The target was a secreted protein from leotiomyceta.

Target sequence: MNTLSLIILFFGAAMADIHHNCGCTVRGTYRQDLGQAACALWGSNQPHTHWDGYSCVDKGYGRGIDGAPWETTCKQAWDINFGGNRDDAWGKCWH

Starting minibinder sequence: QKNEFEELFEKAAKAEDDEEFNAFADSLSQQTVNFLQFFVLGKTAKLIKAGKTKSKEYKEYAKVSELFIKYDPKFGKKKERMMRYLQ

Predicted structure:
Amino acid sequence: MNTLSLIILFFGAAMADIHHNCGCTVRGTYRQDLGQAACALWGSNQPHTHWDGYSCVDKGYGRGIDGAPWETTCKQAWDINFGGNRDDAWGKCWH
Amino acid sequence: QKNEFEELFEKAAKAEDDEEFNAFADSLSQQTVNFLQFFVLGKTAKLIKAGKTKSKEYKEYAKVSELFIKYDPKFGKKKERMMRYLQ
């Protein structure tokens, strides 16, 4: 993996919008149930994350939630849990 | 520090049989059961991608996965969908 790819993945927060909080929407509606499922899936690979009652939070030192792979996680969780169309699910992140 | 899903998983993994597991799962809200299921799926997928299917860690998650398959008829379908993302 070249240096640019590593920067995008590891320091993706600086290049790809690092966020402290993320959730999911389906057809424009914020869905806490989907966000919690996505956060559990995310947290299986990102052990510093937790669900704070409304959003998925990453407080790891020098880290945050990268919006692009988070959105992919929302789409996967929507498909996996509900059999839903991935195009209807989107990530929503803020700090 | 452990996240809340790791703590729940450890409790689920202590079950010695289906009866103990089902009682534990019944004590949780449906939302919490669903979250634990997704955590188990994610861990299983991670360990498969890492080639660690012979590890003690993988076997522990696989055990809980099998208990969930018996507990919740819909969990098997979720696992199949998740596994497609590994191909």

All structures and effects on binding described here are a prediction model's best guesses, and none was measured.

Round 1 made the edit L41K in the binder's third helix, and the variant ranked far worse than the starting design, which served as the reference. Binder L41 had only grazed target I80, yet with lysine there the model could not place the binder reliably. So slight a contact does not explain the loss. The leucine may have mattered more to the binder's own packing, where a charge would be hard to accommodate.

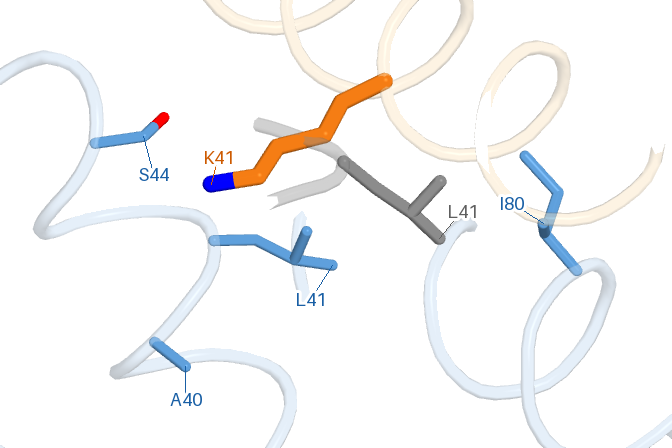
Binder edit L41K with target A40, L41, S44 and I80, the old side chain in gray, the new one in orange and the target's residues in blue. These views use one predicted model apiece and draw its polar contacts as dashes; a bond that most other predictions lack is treated as absent in the text.

Round 2 tried F38K, also in helix 3, and gave a large predicted loss. Binder F38 had rested against target A37, L41, A77, I80 and N81, a mostly nonpolar patch, and the lysine variant had no dependable bound position. Covering such a patch with a charged group takes water away from the charge without offering a counter-charge, which was the likely cost here.

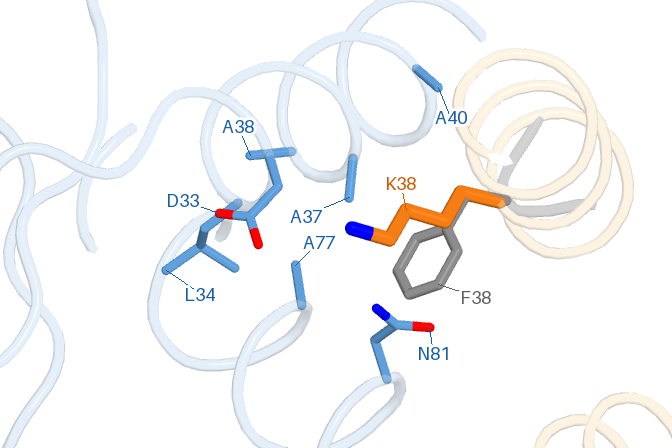
Binder edit F38K, overlaid on the reference pose, with target residues including A37, A40, A77 and N81.

In round 3, F5M in helix 1 made the binder far less likely to bind, by the model. The F5 ring had lain against target A40, and with methionine no convincing complex formed. Both side chains are hydrophobic, so the result suggested a need for the ring's shape or rigidity, either to cover the small alanine or to brace the binder's helices.

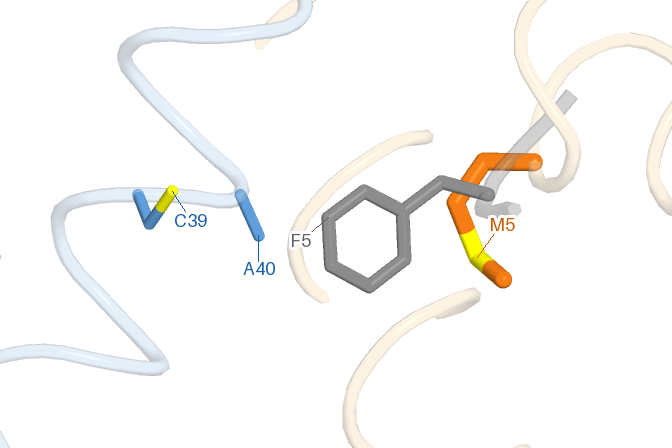
Binder edit F5M beside target C39 and A40.

Round 4 combined F5W, F39M and Y85A, in helices 1, 3 and 5, and ranked far worse. In the reference, binder F5 met target A40, binder F39 covered target G43 and S44, and binder Y85 lay against target Q76, D79, I80 and R86, with a hydrogen bond to D79. The variant's placement was too uncertain to read new contacts. Alanine lacks both the ring and the hydroxyl of tyrosine, but any of the edits could have contributed.

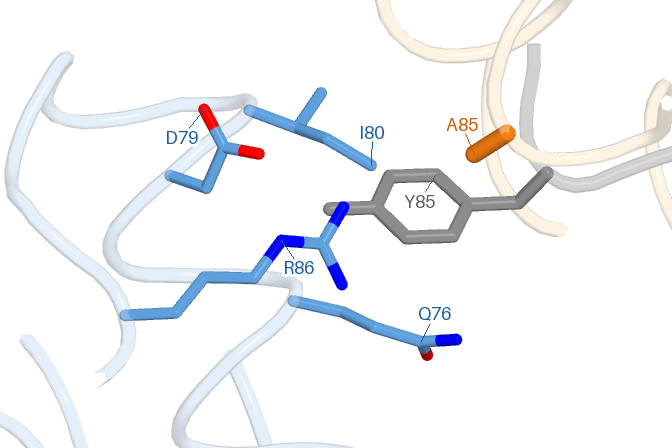
Binder edit Y85A with target Q76, D79, I80 and R86.

Round 5 introduced F35Y in helix 3 and ranked about level with the reference, so it was not kept. Binder F35 had touched target Q36 and A40, whereas the tyrosine touched Q36 and A37 and formed a hydrogen bond to Q36. An added hydrogen bond often just replaces one made with water, which may be why this one brought no predicted gain.

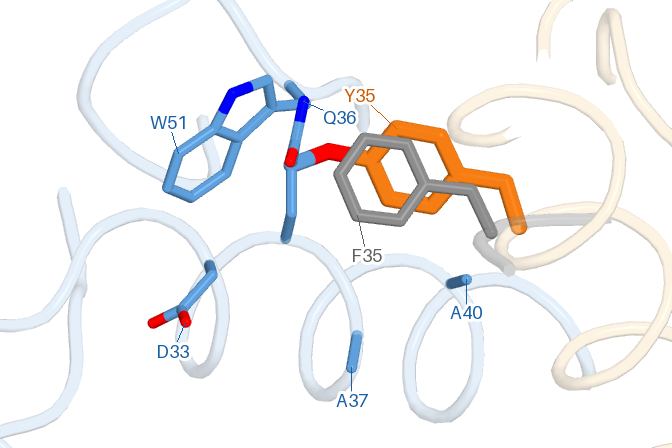
Binder edit F35Y among target D33, Q36, A37, A40 and W51.

Round 6 brought together F5W, G42H and Y85H, for a large predicted loss. Binder G42, in helix 3, had sat just within reach of target L41, S44 and N45, so a histidine there may have crowded the target. At binder position 85, histidine may have been too short to reach target D79 as tyrosine had. The model settled on no clear arrangement, and neither idea could be separated from the effect of a larger ring over target A40.

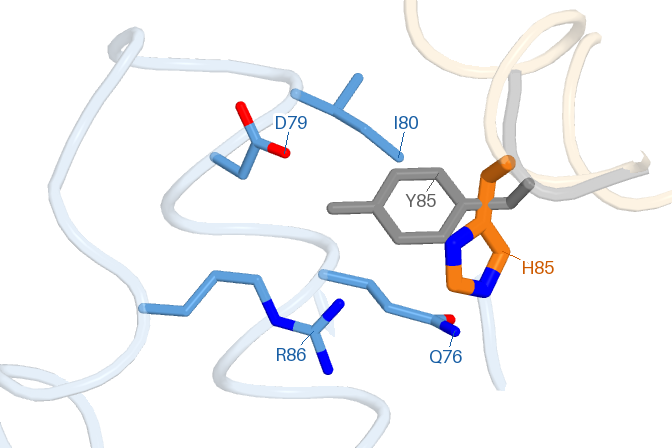
Binder edit Y85H, overlaid on the reference pose, with target Q76, D79, I80 and R86.

With Q31L in helix 3 and K78L and R81H in helix 5, round 7 ranked far worse. Each original residue had made a hydrogen bond: binder Q31 to target Q36, binder K78 to target N81, and binder R81 to the backbone of target I80. Both basic side chains had also leaned on I80. Leucine side chains cannot make such bonds and histidine is shorter than arginine, a plausible joint cause, though the variant gave no reliable complex to inspect.

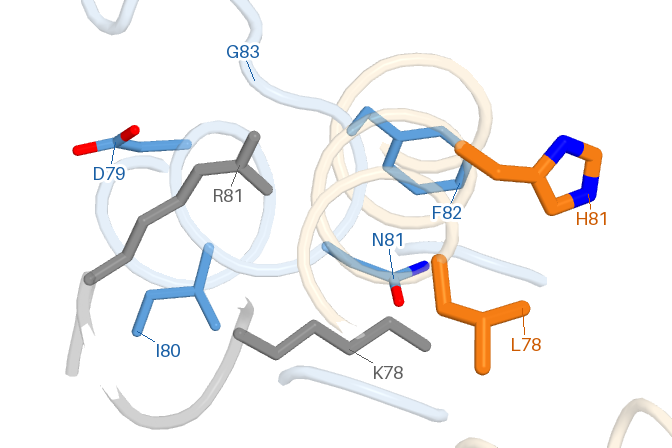
Binder edits K78L and R81H, overlaid on the reference pose, with target D79, I80, N81, F82 and G83.

Round 8 tried F38L in helix 3, which produced a large predicted gain and became the reference. The leucine kept the phenylalanine's contacts with target A37, I80 and N81, but in this structure dropped those with target L41 and A77. Binder Q31 also stopped resting on target Q36. Fewer contacts do not explain a gain. Taken with F38K, the result suggested that the patch suited a hydrophobic side chain and that leucine fitted it more easily than a broad ring.

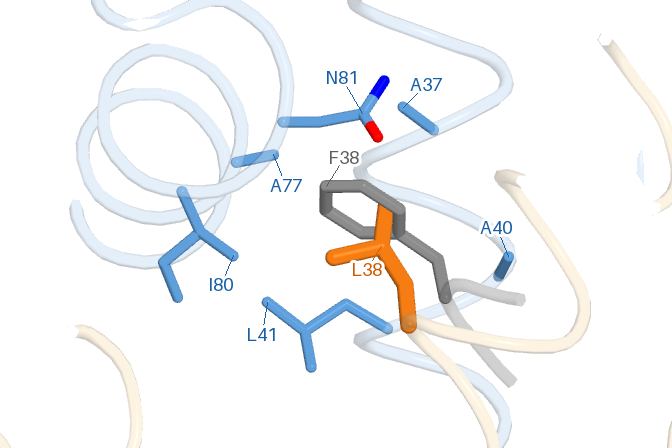
Binder edit F38L with target A37, A40, L41, A77, I80 and N81.

In round 9, F35A in helix 3 made the design more likely to bind, by the model, and joined F38L in the reference. Binder F35 had by then been touching target Q36, A37 and A40, while alanine reached only Q36. Contacts appeared elsewhere: binder E4 hydrogen-bonded to the backbone of target W51, binder Q31 met target D33, and a backbone hydrogen bond linked binder N34 with target N81. Removing the ring may have let the proteins settle together in a way that neither phenylalanine nor tyrosine allowed.

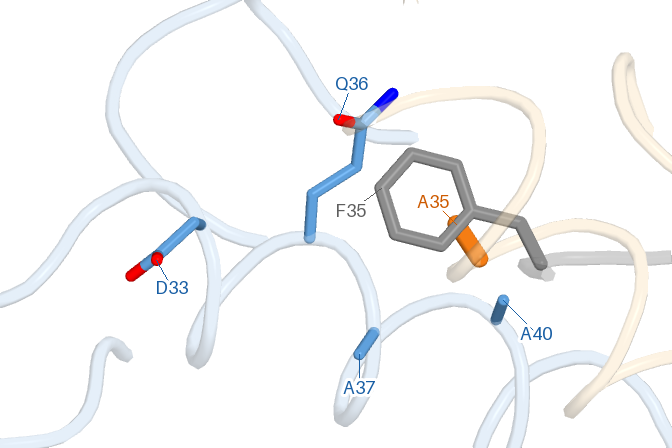
Binder edit F35A with target D33, Q36, A37 and A40.

Round 10 made the helix 3 edit L41S, which ranked worse and was dropped. The leucine's glancing contact with target I80 disappeared, and serine found no consistent partner on the target. As with lysine, a polar residue at this position may have weakened the binder's internal packing. Serine is also a poorer helix former than leucine.

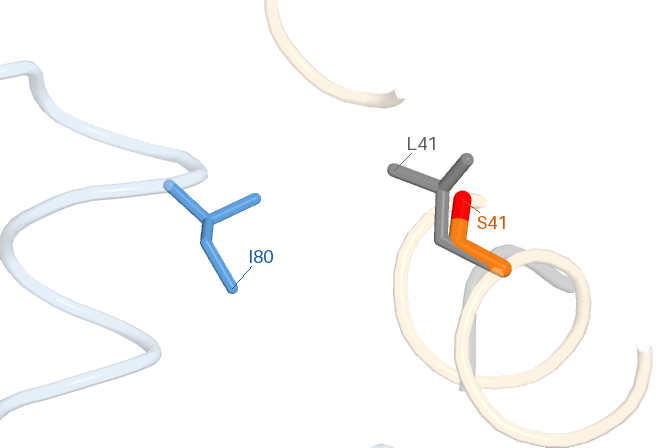
Binder edit L41S near target I80.

Round 11 put L41P at the same site, and the predicted loss was large. Proline made no lasting contact with the target. Binder R81 gained a salt bridge to target D79, but binder N3 left target P47, binder E4 lost its bond to target W51, and binder L38 came away from target I80. Proline lacks the backbone hydrogen that a helix relies on, so a distorted helix 3 could account for changes spread this widely.

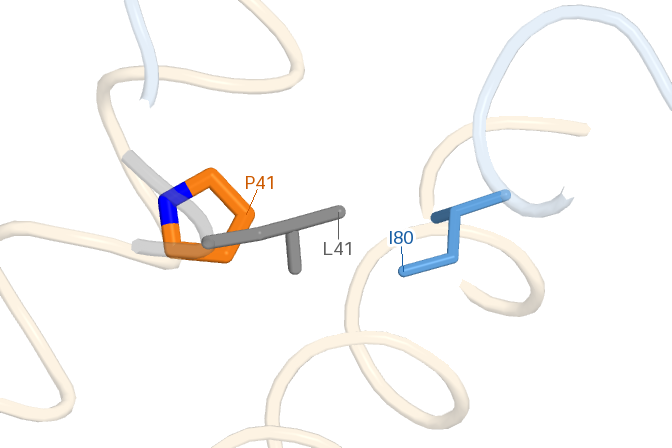
Binder edit L41P near target I80.

Round 12 combined Q31L, L38W and F39Y along helix 3 and ranked far below the reference. Each new side chain kept its predecessor's target neighbours: D33 for binder position 31, the nonpolar patch for 38, and A40, G43 and S44 for 39. The tryptophan even added a hydrogen bond to target N81. However, binder N34 lost its backbone bond with target N81, binder K78 left target I80, and binder Y85 left target R86. Wedging by the bulky tryptophan would fit leucine's advantage over phenylalanine, but L38W was never tested alone.

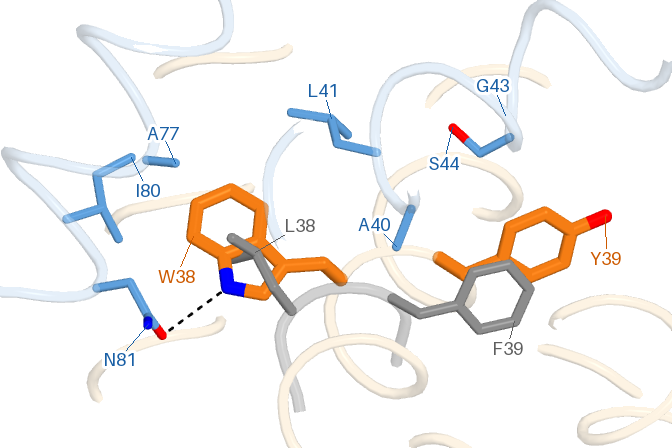
Binder edits L38W and F39Y with target A40, L41, G43, S44, A77, I80 and N81.

In round 13, N3L in the loop at the binder's N-terminus left the ranking essentially unchanged and was not adopted. The asparagine had touched target P47 and hydrogen-bonded to the backbone of target T49, while leucine lay along P47, H48 and T49 without that bond. The bond from binder E4 to target W51 and the contact of binder Y85 with target R86 also went. Broader packing may have roughly offset these losses.

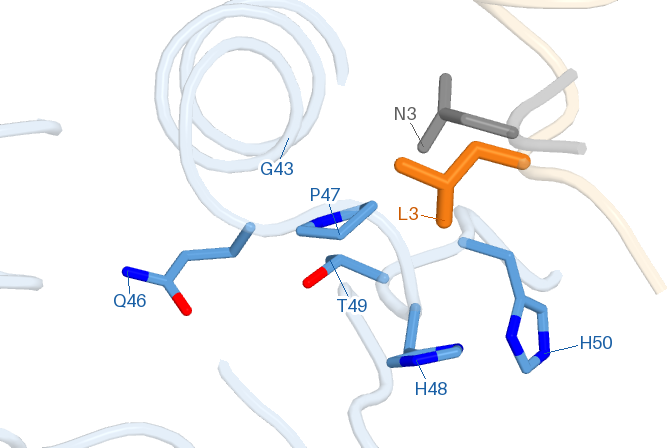
Binder edit N3L with target G43, Q46, P47, H48, T49 and H50.

Round 14 joined N34Y and L41F in helix 3 with M82E in helix 5, and the model judged the variant far less likely to bind. Binder N34 had shared a backbone hydrogen bond with target N81, while binder M82 had rested on target I80 and binder L41 had skimmed it. No trustworthy complex emerged. A carboxylate beside the nonpolar I80 could have been costly, as could the bulk of the new rings, and their shares remained unknown.

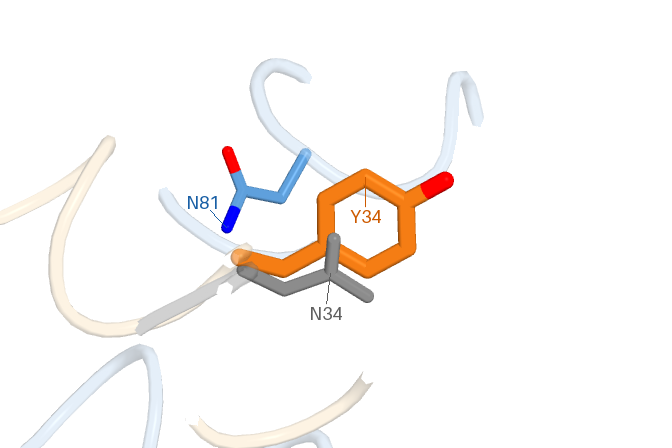
Binder edit N34Y, overlaid on the reference pose, with target N81.

Round 15 made E4L in helix 1 with Q31Y and N34L in helix 3, and ranked far worse. Binder E4 had lain against target H50 and bonded to the backbone of W51, while binder Q31 and N34 had met target D33 and N81, respectively. The variant could not be positioned with any certainty. Exchanging these polar residues for greasier ones may have suited their polar partners poorly, though no single edit could be blamed.

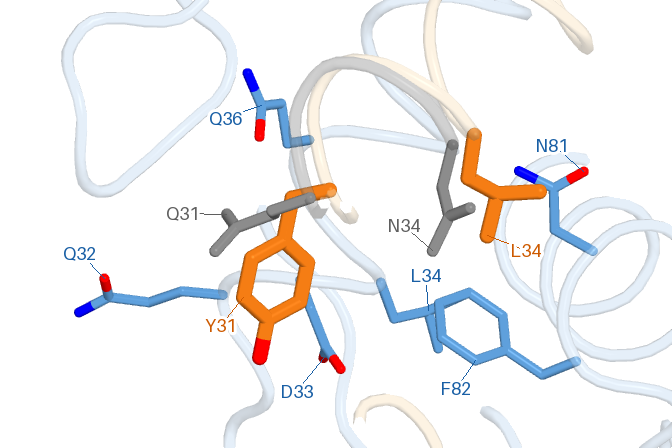
Binder edits Q31Y and N34L, overlaid on the reference pose, with target residues including D33, Q36 and N81.

Round 16 combined Q31N and K46N in helix 3 with K78R in helix 5, ranked better and became the reference. Binder N31 stayed against target D33. Where binder K46 had simply touched target N45, asparagine hydrogen-bonded to it and to the backbone of target S44. Binder R78 kept the lysine's contacts with target I80 and N81 and added a bond to the N81 backbone, while binder Y85 stopped lying against target R86. The new hydrogen bonds were a plausible source of the predicted gain, but the credit belonged to the set.

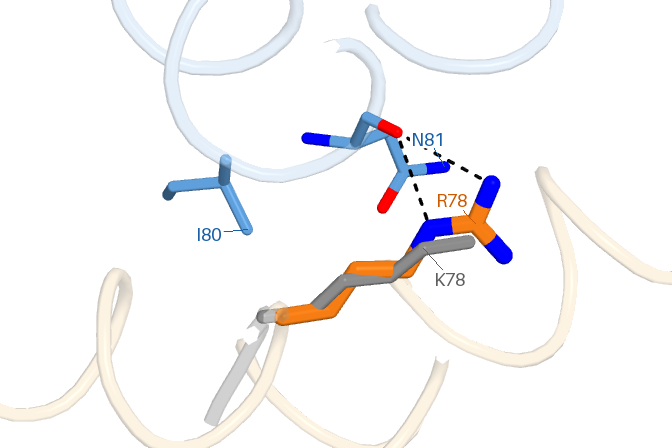
Binder edit K78R with target I80 and N81.

Round 17 tried E16D in a binder loop, with no appreciable predicted change, and the reference stood. Neither glutamate nor aspartate held a contact with the target. Shortening a side chain away from the interface while keeping its charge would be expected to matter little.

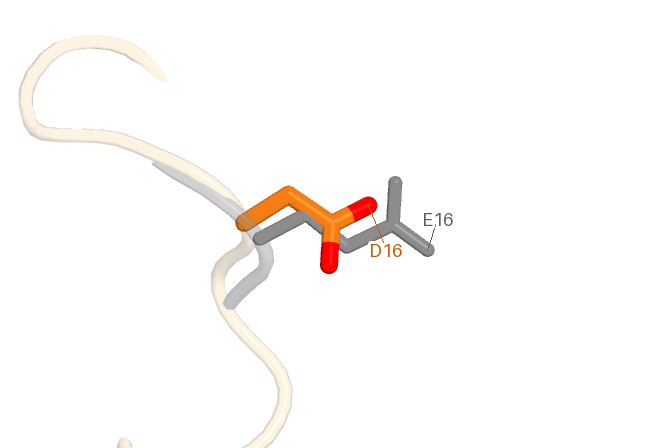
Binder edit E16D, with no target residue near enough to be drawn.

The best design overall was the round 16 variant, carrying Q31N, F35A, F38L, K46N and K78R. It ranked far better than the start, and its interface was predicted with confidence.

Final sequence: QKNEFEELFEKAAKAEDDEEFNAFADSLSQNTVNALQLFVLGKTANLIKAGKTKSKEYKEYAKVSELFIKYDPKFGKRKERMMRYLQ

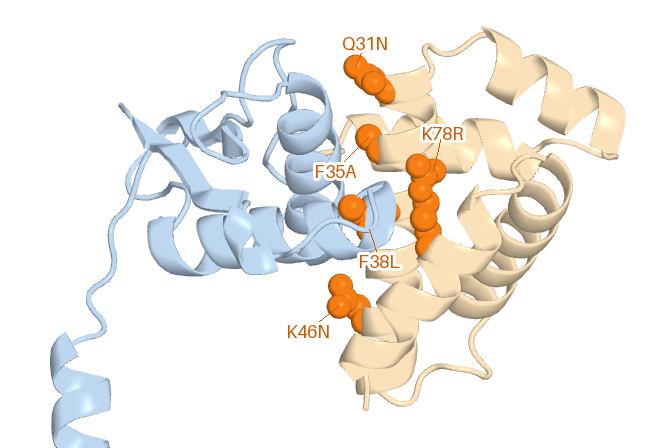
The whole final complex, with the target in pale blue, the binder in pale orange and side chains that differ from the start as orange spheres.

Overall, the predictions favored a binder whose helices 3 and 5 covered the nonpolar surface around target A37, L41, A77 and I80. The clearest preferences on the binder were leucine at 38, ahead of phenylalanine and lysine, and alanine at 35 in place of a ring. Binder F5 over target A40 ranked well ahead of methionine, and binder L41 was worth keeping despite hardly meeting the target. Binder F39, R81, M82 and Y85 also carried the modelled interface, although they were changed only in groups, so their individual needs stayed uncertain.

Around that center, the predictions favored designs with polar side chains able to hydrogen-bond, often to the target's backbone: binder E4 to target W51, binder N46 to target S44 and N45, and binder R78 to target N81. Binder positions 3 and 16 tolerated the edits tried. The predictions went against lysine at binder position 38, against lysine, serine or proline at binder position 41, and against combinations that added bulky rings along helix 3 or traded several polar contacts for hydrophobic side chains.